Q: The surface in question is a helical stretch of a Pseudomonadota antibiotic biosynthesis monooxygenase, with the adjoining loop and nearby strands. The binder meant to cover it is a nanobody.

Target: MFLAMNRFQVIKDKAGDFEAMWLGRDSDLPNNPGFVEFRLLRGPEHEDYILYASHTFWESEADFVTWTKSESFRKAHKNAGKASDPVTIGHPNFESFETLQTIGKSGG

Starting nanobody: QLQLVESGGGLVQAGGSLRLSCTASGSVYRMGWFRQGPGKEREFVAYIDFSGPRIYYADSVKGRFTISRDNAKNTLYLQMNSLKSEDTAVYYCAAVDKDSPFRAVWGKGTRVTVSS

The predicted pose of the binder on its target:
């Protein structure tokens, strides 16, 4: 399983705008081949920003790469960077991970 | 499935007030108000995080609109004061379903018309 992660440094008084962008987005992501799960995470507050992260799990890296070349990806990112007032400090930090081990809840 | 029912829209003169309500049929993580004016994209208005007392407003409504909730009734309110013609829109309630947290659930909307 492949994890694509973006870390966002969100401007503190724009946290609502940032969270609302995700609340209002198109839900086409679950329809993409190899999609497993998405999580939007609110992290700790720092001096100048609040850390947020998006976690997107894919069955494989190839499925993720295919998604990045799709119409679904273009639609989801069509308005990226078009806001007159930015909500983040700089661009998100993208990181990716291969899953080596998964331990689930017992009894499941 | 989670359902959202809005009410309280109507016709009002500029400078007037309206109160919108949105009732959720199930457990939610977050709820908010969005609006879509004629020929415009849907935009954020106000949002409340049910996991804590976090309240957010779009800059265009700060000081005029107040969001609140009644957790016992699973109901979200939007008190809209000092209404302007630019506030004319269909207002949508949106929530994150606890059982399907990667997509929002939307109400059918309630129309607000502000006459000048």
């Amino acid at each position: 399983m492949f994890l694509a992660m973006n870390r966002f440094q969100v401007i503190k008084d724009k946290a609502g705008d940032f969270e609302a962008m995700w609340l209002g987005r198109d839900s086409d992501l679950p329809n993409n081949p190899g999609f497993v799960e998405f999580r939007l995470l609110r992290g700790p507050e720092h001096e100048d920003y609040i850390l947020y992260a998006s976690h997107t799990f894919w069955e494989s890296e190839a499925d993720f790469v295919t998604w990045t070349k799709s119409e679904s990806f273009r639609k989801a990112h069509k308005n990226a960077g078009k806001a007159s007032d930015p909500v983040t400090i700089g661009h998100p930090n993208f990181e990716s991970f291969e899953t080596l081990q998964t331990i689930g809840k017992s009894g499941g | 499935q989670l359902q959202l029912v809005e009410s309280g829209g109507g016709l009002v003169q500029a400078g007037g007030s309206l109160r919108l309500s949105c009732t959720a049929s199930g457990s939610v993580y977050r709820m908010g108000w969005f609006r879509q004016g004629p020929g415009k994209e849907r935009e954020f208005v106000a949002y409340i995080d049910f996991s804590g007392p976090r309240i957010y407003y779009a800059d265009s409504v700060k000081g005029r609109f107040t969001i609140s909730r009644d957790n016992a009734k699973n109901t979200l309110y939007l008190q809209m004061n000092s209404l302007k013609s630019e506030d004319t829109a269909v207002y949508y309630c949106a929530a994150v379903d606890k059982d399907s947290p990667f997509r929002a659930v939307w109400g059918k909307g309630t129309r607000v018309t502000v006459s000048s």

How should I read the comparisons?

A: Every structure and outcome here is a computer prediction, not a measurement. Each candidate is compared with the baseline, the best design so far. Numbering runs sequentially along each chain, without an antibody scheme.

Q: What does Y56→Q + R103→H do, in the binder's CDR2 and CDR3?

A: It scores below the starting design. Neither version settles into a reliable position on the target, so contacts cannot explain the drop.

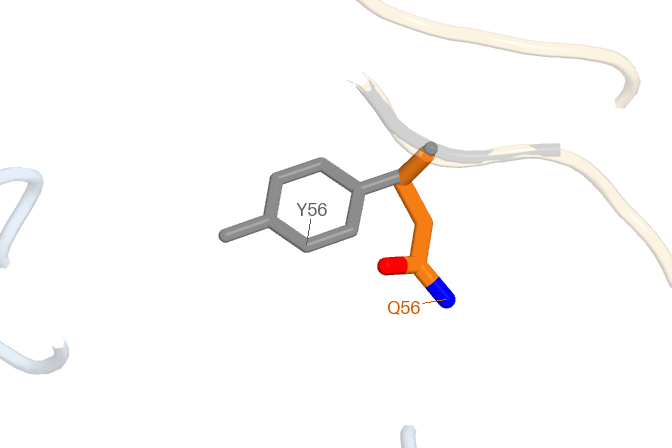
Y56→Q, with the old binder laid onto the new pose and no target residue near enough to draw; close-ups show old side chains gray, new ones orange and target residues blue. Here and below, any dashes link polar atoms that lie close in one sampled model; the discussion ignores those that don't recur across predictions.

Q: And R54→D, in CDR2?

A: This candidate underperforms in silico. The swap reverses a charge, but the binder's placement stays uncertain.

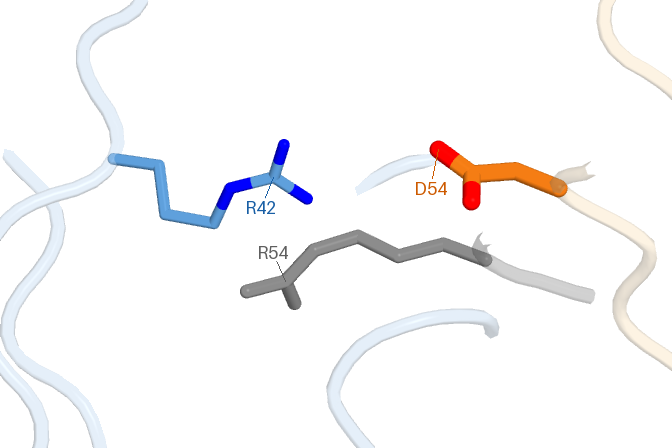
R54→D, with target R42.

Q: What about R30→V + D49→W, in CDR1 and CDR2?

A: The prediction is about level, and the start remains the baseline. Trading two charged side chains for hydrophobic ones still yields no dependable pose.

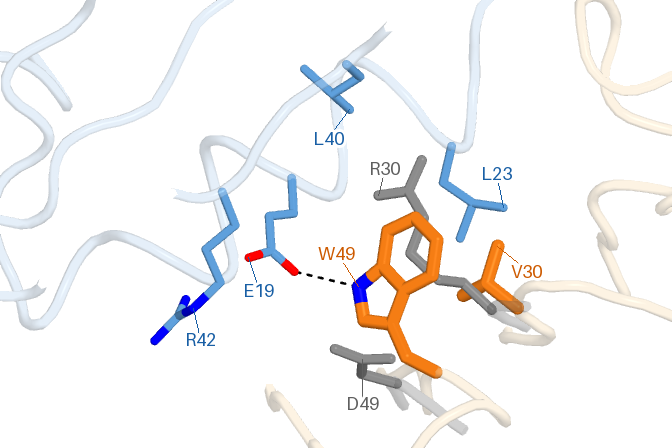
R30→V + D49→W, with target E19, L23, L40 and R42.

Q: How does V96→K, in CDR3, fare?

A: The modelled interface improves greatly, and this becomes the baseline. The binder now has a well-defined pose, in which K96 rests against target L23 and hydrogen-bonds to the backbone of target W22 and R25. Lysine probably suits this spot because its long chain can bring an amine to carbonyls exposed at the helix end, which short, nonpolar valine cannot do.

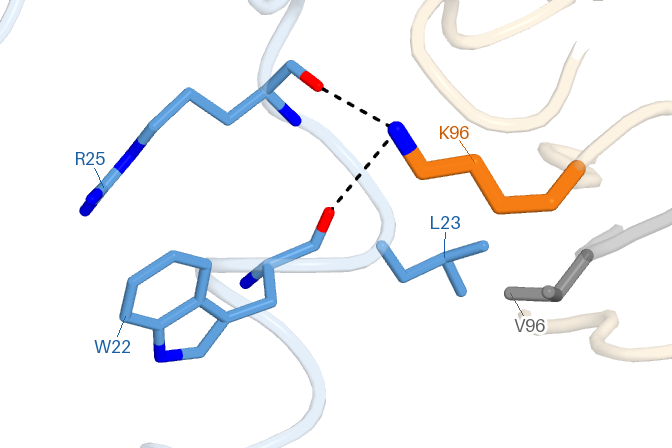
V96→K, with target W22, L23 and R25.

Q: And Y47→R, at the start of CDR2?

A: It comes out far behind in the prediction. Y47 lies against target E19 and L23 and hydrogen-bonds to E19, whereas with arginine the pose becomes uncertain. Despite the nearby glutamate, this position seems to prefer an uncharged packing surface.

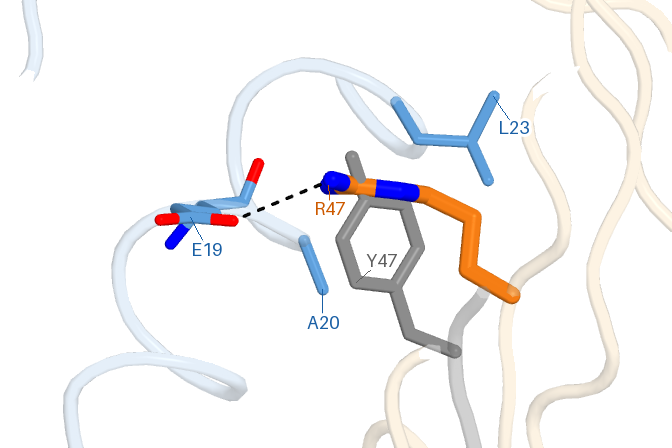
Y47→R, with target E19, A20 and L23.

Q: What happens with D49→Q + K96→W?

A: The candidate scores far below the baseline and cannot be placed reliably. Glutamine removes a negative charge near target E19, but tryptophan gives up the amine that bonds to the target backbone. Losing lysine is the likelier cause, though the swaps are not separated.

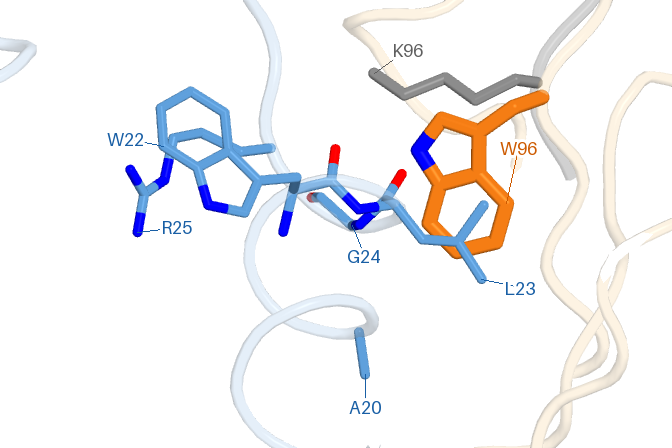
K96→W, laid onto the earlier design's pose, with target A20, W22, L23, G24 and R25.

Q: And K96→G + A104→N, both in CDR3?

A: The modelled interface deteriorates sharply, leaving no trustworthy pose. Glycine has no side chain to replace the lysine's contacts. A104 sits against target G24, with a backbone hydrogen bond to target D26, so asparagine might disturb that fit too.

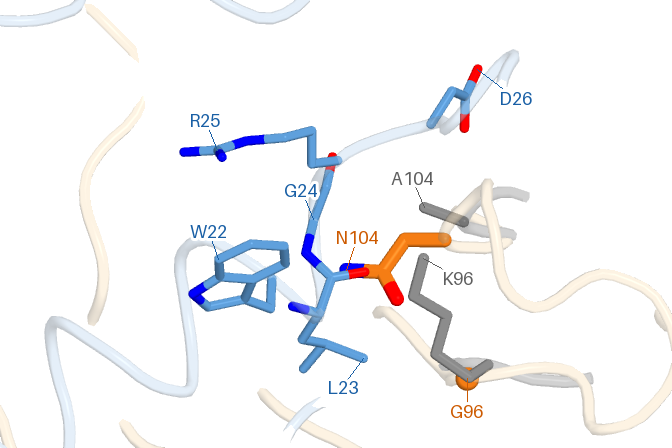
K96→G + A104→N, laid onto the earlier design's pose, with target W22 through D26.

Q: What about R30→I + R103→K?

A: It underperforms badly in silico, and the placement becomes doubtful. In the baseline, R30 hydrogen-bonds to the backbone of target W22 and touches L23, while R103 only grazes target D26 and N31. Isoleucine cannot make that bond, which may matter, but neither swap is tested alone.

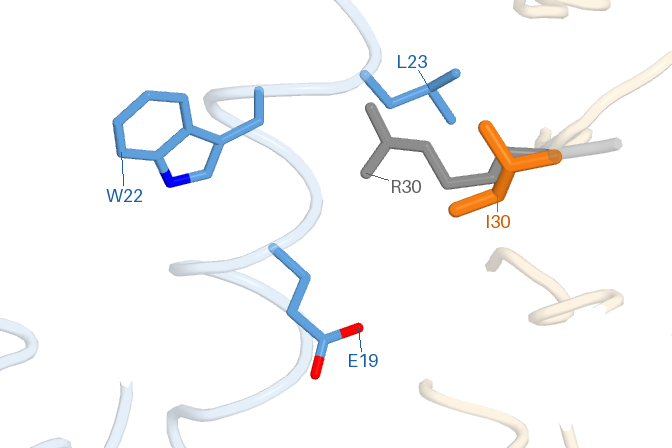
R30→I, with target E19, W22 and L23.

Q: How does K96→R + R103→K compare?

A: It scores below the baseline. R96 keeps the lysine's contacts and adds a hydrogen bond to the backbone of target L23, while K103 brushes only target D26. These contacts do not explain the decline, and an extra hydrogen bond evidently guarantees no gain.

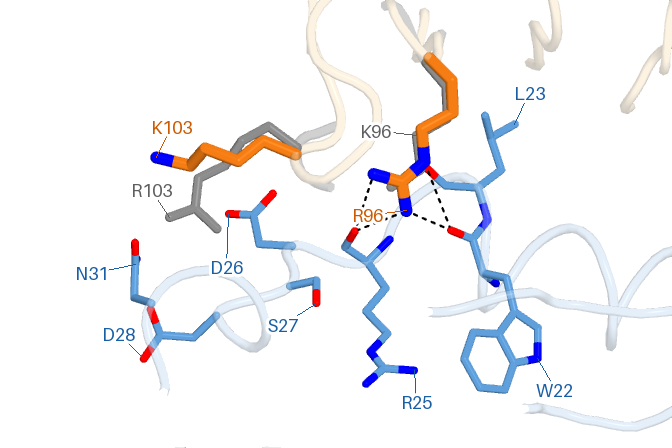
K96→R + R103→K, with target residues including W22, L23, R25, D26 and N31.

Q: And Y56→H + A94→I, the latter at the base of CDR3?

A: The prediction puts it far behind, with no settled pose. Y56 covers target A15, G16 and E19 and hydrogen-bonds to E19 and R42, while A94 just reaches target L23. The smaller, more polar histidine may cover the helix poorly, or isoleucine may crowd its surroundings.

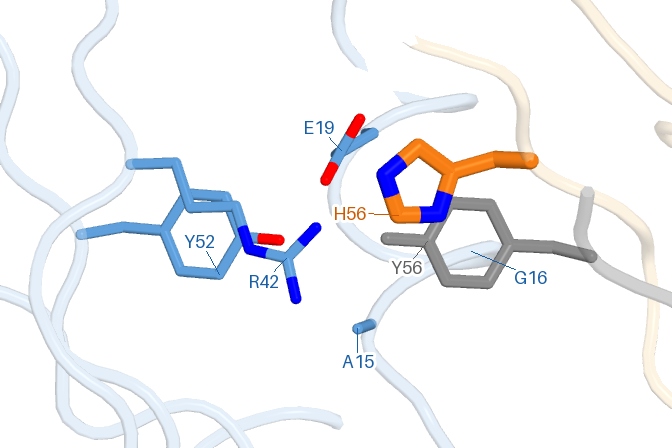
Y56→H, with target A15, G16, E19, R42 and Y52.

Q: What does Y47→R + R54→Q do?

A: It scores far below the baseline and has no reliable placement. R54 lies against target R42, so glutamine removes a pairing of like charges. Any benefit fails to offset arginine at 47, which already does heavy damage alone.

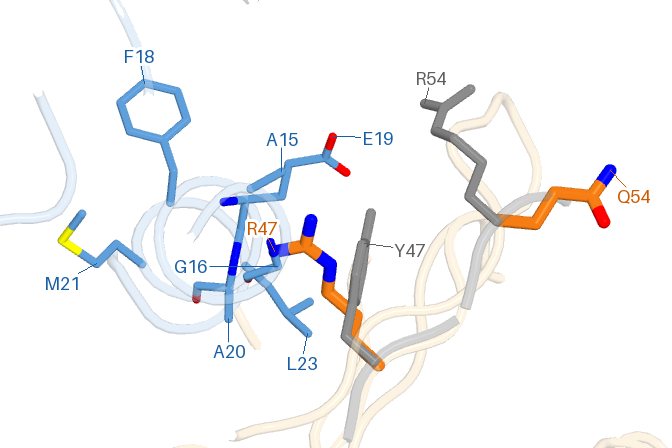
Y47→R + R54→Q, laid onto the earlier design's pose, with target residues including G16, E19, A20 and L23.

Q: And Y47→M + Y56→F?

A: The two designs roughly tie, so the baseline stays. M47 contacts target E19, A20 and L23, and F56 still covers target A15, G16 and E19. The tyrosines' hydrogen bonds vanish, but binder R30 and R54 gain salt bridges to E19, and binder D49 no longer sits close to that like charge. The hydroxyls appear dispensable when packing survives, perhaps because the new charge pairs compensate.

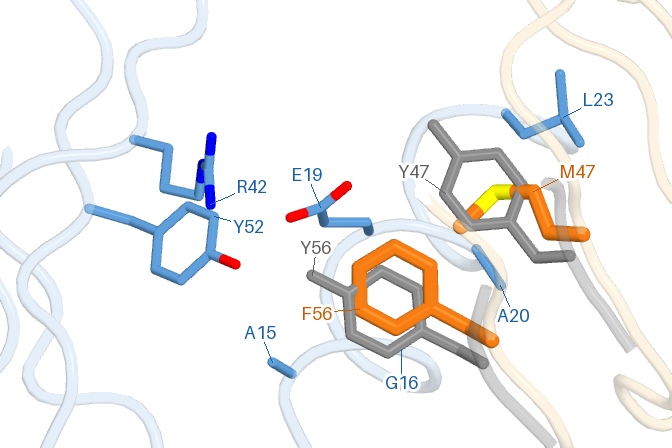
Y47→M + Y56→F, with target A15, G16, E19, A20, L23, R42 and Y52.

Q: What about Y56→R + F102→Y, in CDR2 and CDR3?

A: The modelled interface deteriorates. R56 forms a salt bridge with target E19, but packs only against G16 and brings positive charge near target R42. Y102 keeps the phenylalanine's contacts with target S27 and P30, so losing the ring at 56 is the more plausible cause.

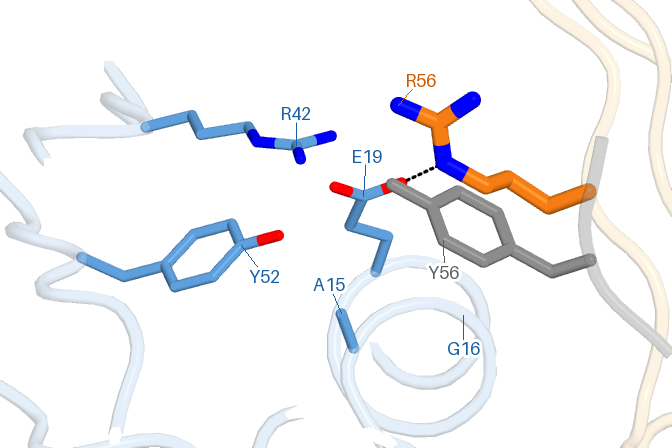
Y56→R, with target A15, G16, E19, R42 and Y52.

Q: How does Y47→I + A104→T fare?

A: It outperforms the baseline in silico, and both swaps carry forward. I47 gives up the hydrogen bond to target E19 and nestles against E19 and A20, while binder R30 gains a salt bridge to E19. T104 retains alanine's contacts with target G24 and D26 and adds hydrogen bonds to the backbone of L23 and R25. Its small hydroxyl seems to suit the helix end, though either swap could supply the gain.

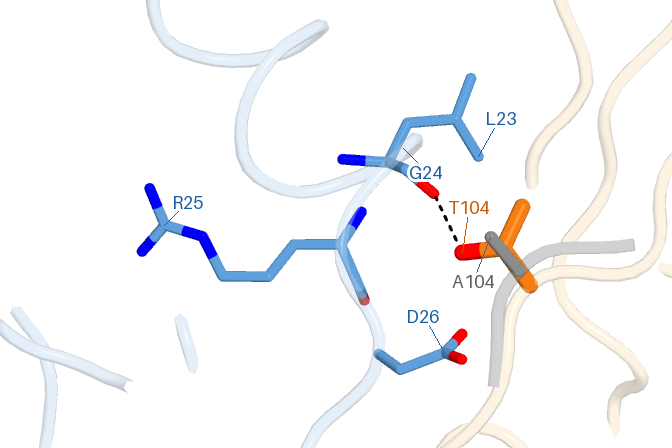
A104→T, with target L23, G24, R25 and D26.

Q: And F102→H + R103→K?

A: This candidate comes out ahead in the prediction and becomes the baseline. Before and after, position 102 rests on target P30 and makes a backbone-to-backbone hydrogen bond with target S27, while 103 lies against target D26. The unchanged contacts leave the gain unexplained.

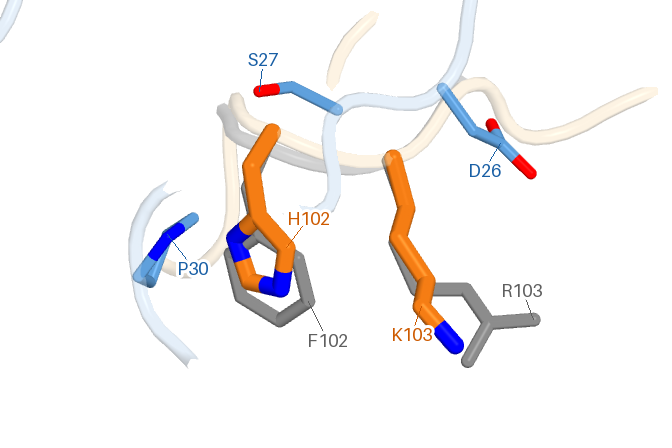
F102→H + R103→K, with target D26, S27 and P30.

Q: What does R30→G do?

A: It scores about level, so R30 stays. The salt bridge to target E19 disappears and glycine only skims target L23, but binder F50 now leans on target W22 and L23. That packing may offset the loss.

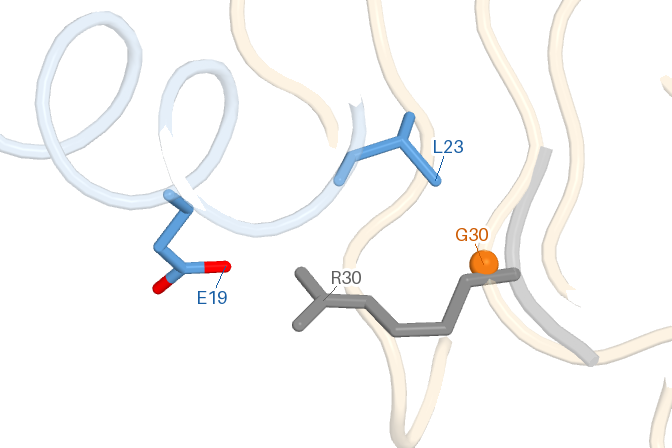
R30→G, with target E19 and L23.

Q: Which design is best overall?

A: The one carrying Y47→I + V96→K + F102→H + R103→K + A104→T. It scores far above the start and has a confidently predicted interface.

Final nanobody: QLQLVESGGGLVQAGGSLRLSCTASGSVYRMGWFRQGPGKEREFVAIIDFSGPRIYYADSVKGRFTISRDNAKNTLYLQMNSLKSEDTAVYYCAAKDKDSPHKTVWGKGTRVTVSS

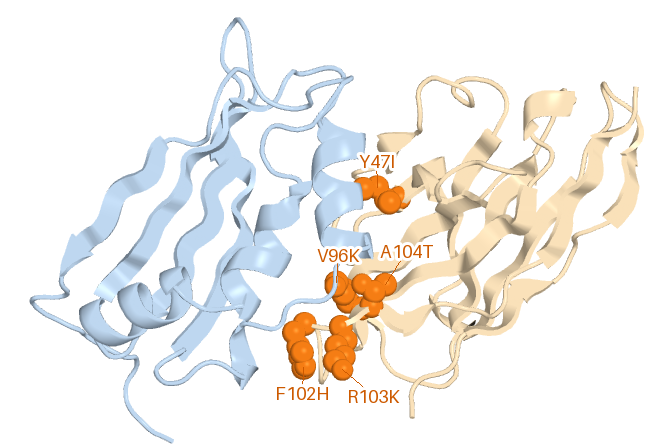
The whole final complex, with the target pale blue, the binder pale orange and side chains that differ from the start as orange spheres.

Q: What does this target want from a binder?

A: The predictions favor hydrogen-bond donors facing the target backbone around L23 to R25. Lysine at binder position 96 has the clearest support, as the only swap that helps on its own. Threonine at 104 reaches the same stretch, and H102 and K103 follow the target loop, though these all arrive in paired swaps.

Along the helix, they favor uncharged packing: isoleucine, methionine or tyrosine at binder 47, and tyrosine or phenylalanine at 56. The binder's framework residues F34, F44 and W106 add cover from target G16 to G24. Binder R30 and D49 form salt bridges with target E19 and R42 respectively, although the first appears replaceable.

They disfavor arginine at 47, and every candidate that replaces K96 or puts glutamine, histidine or arginine at 56 falls behind. Around target E19, a complementary charge appears to be a poor trade for lost packing.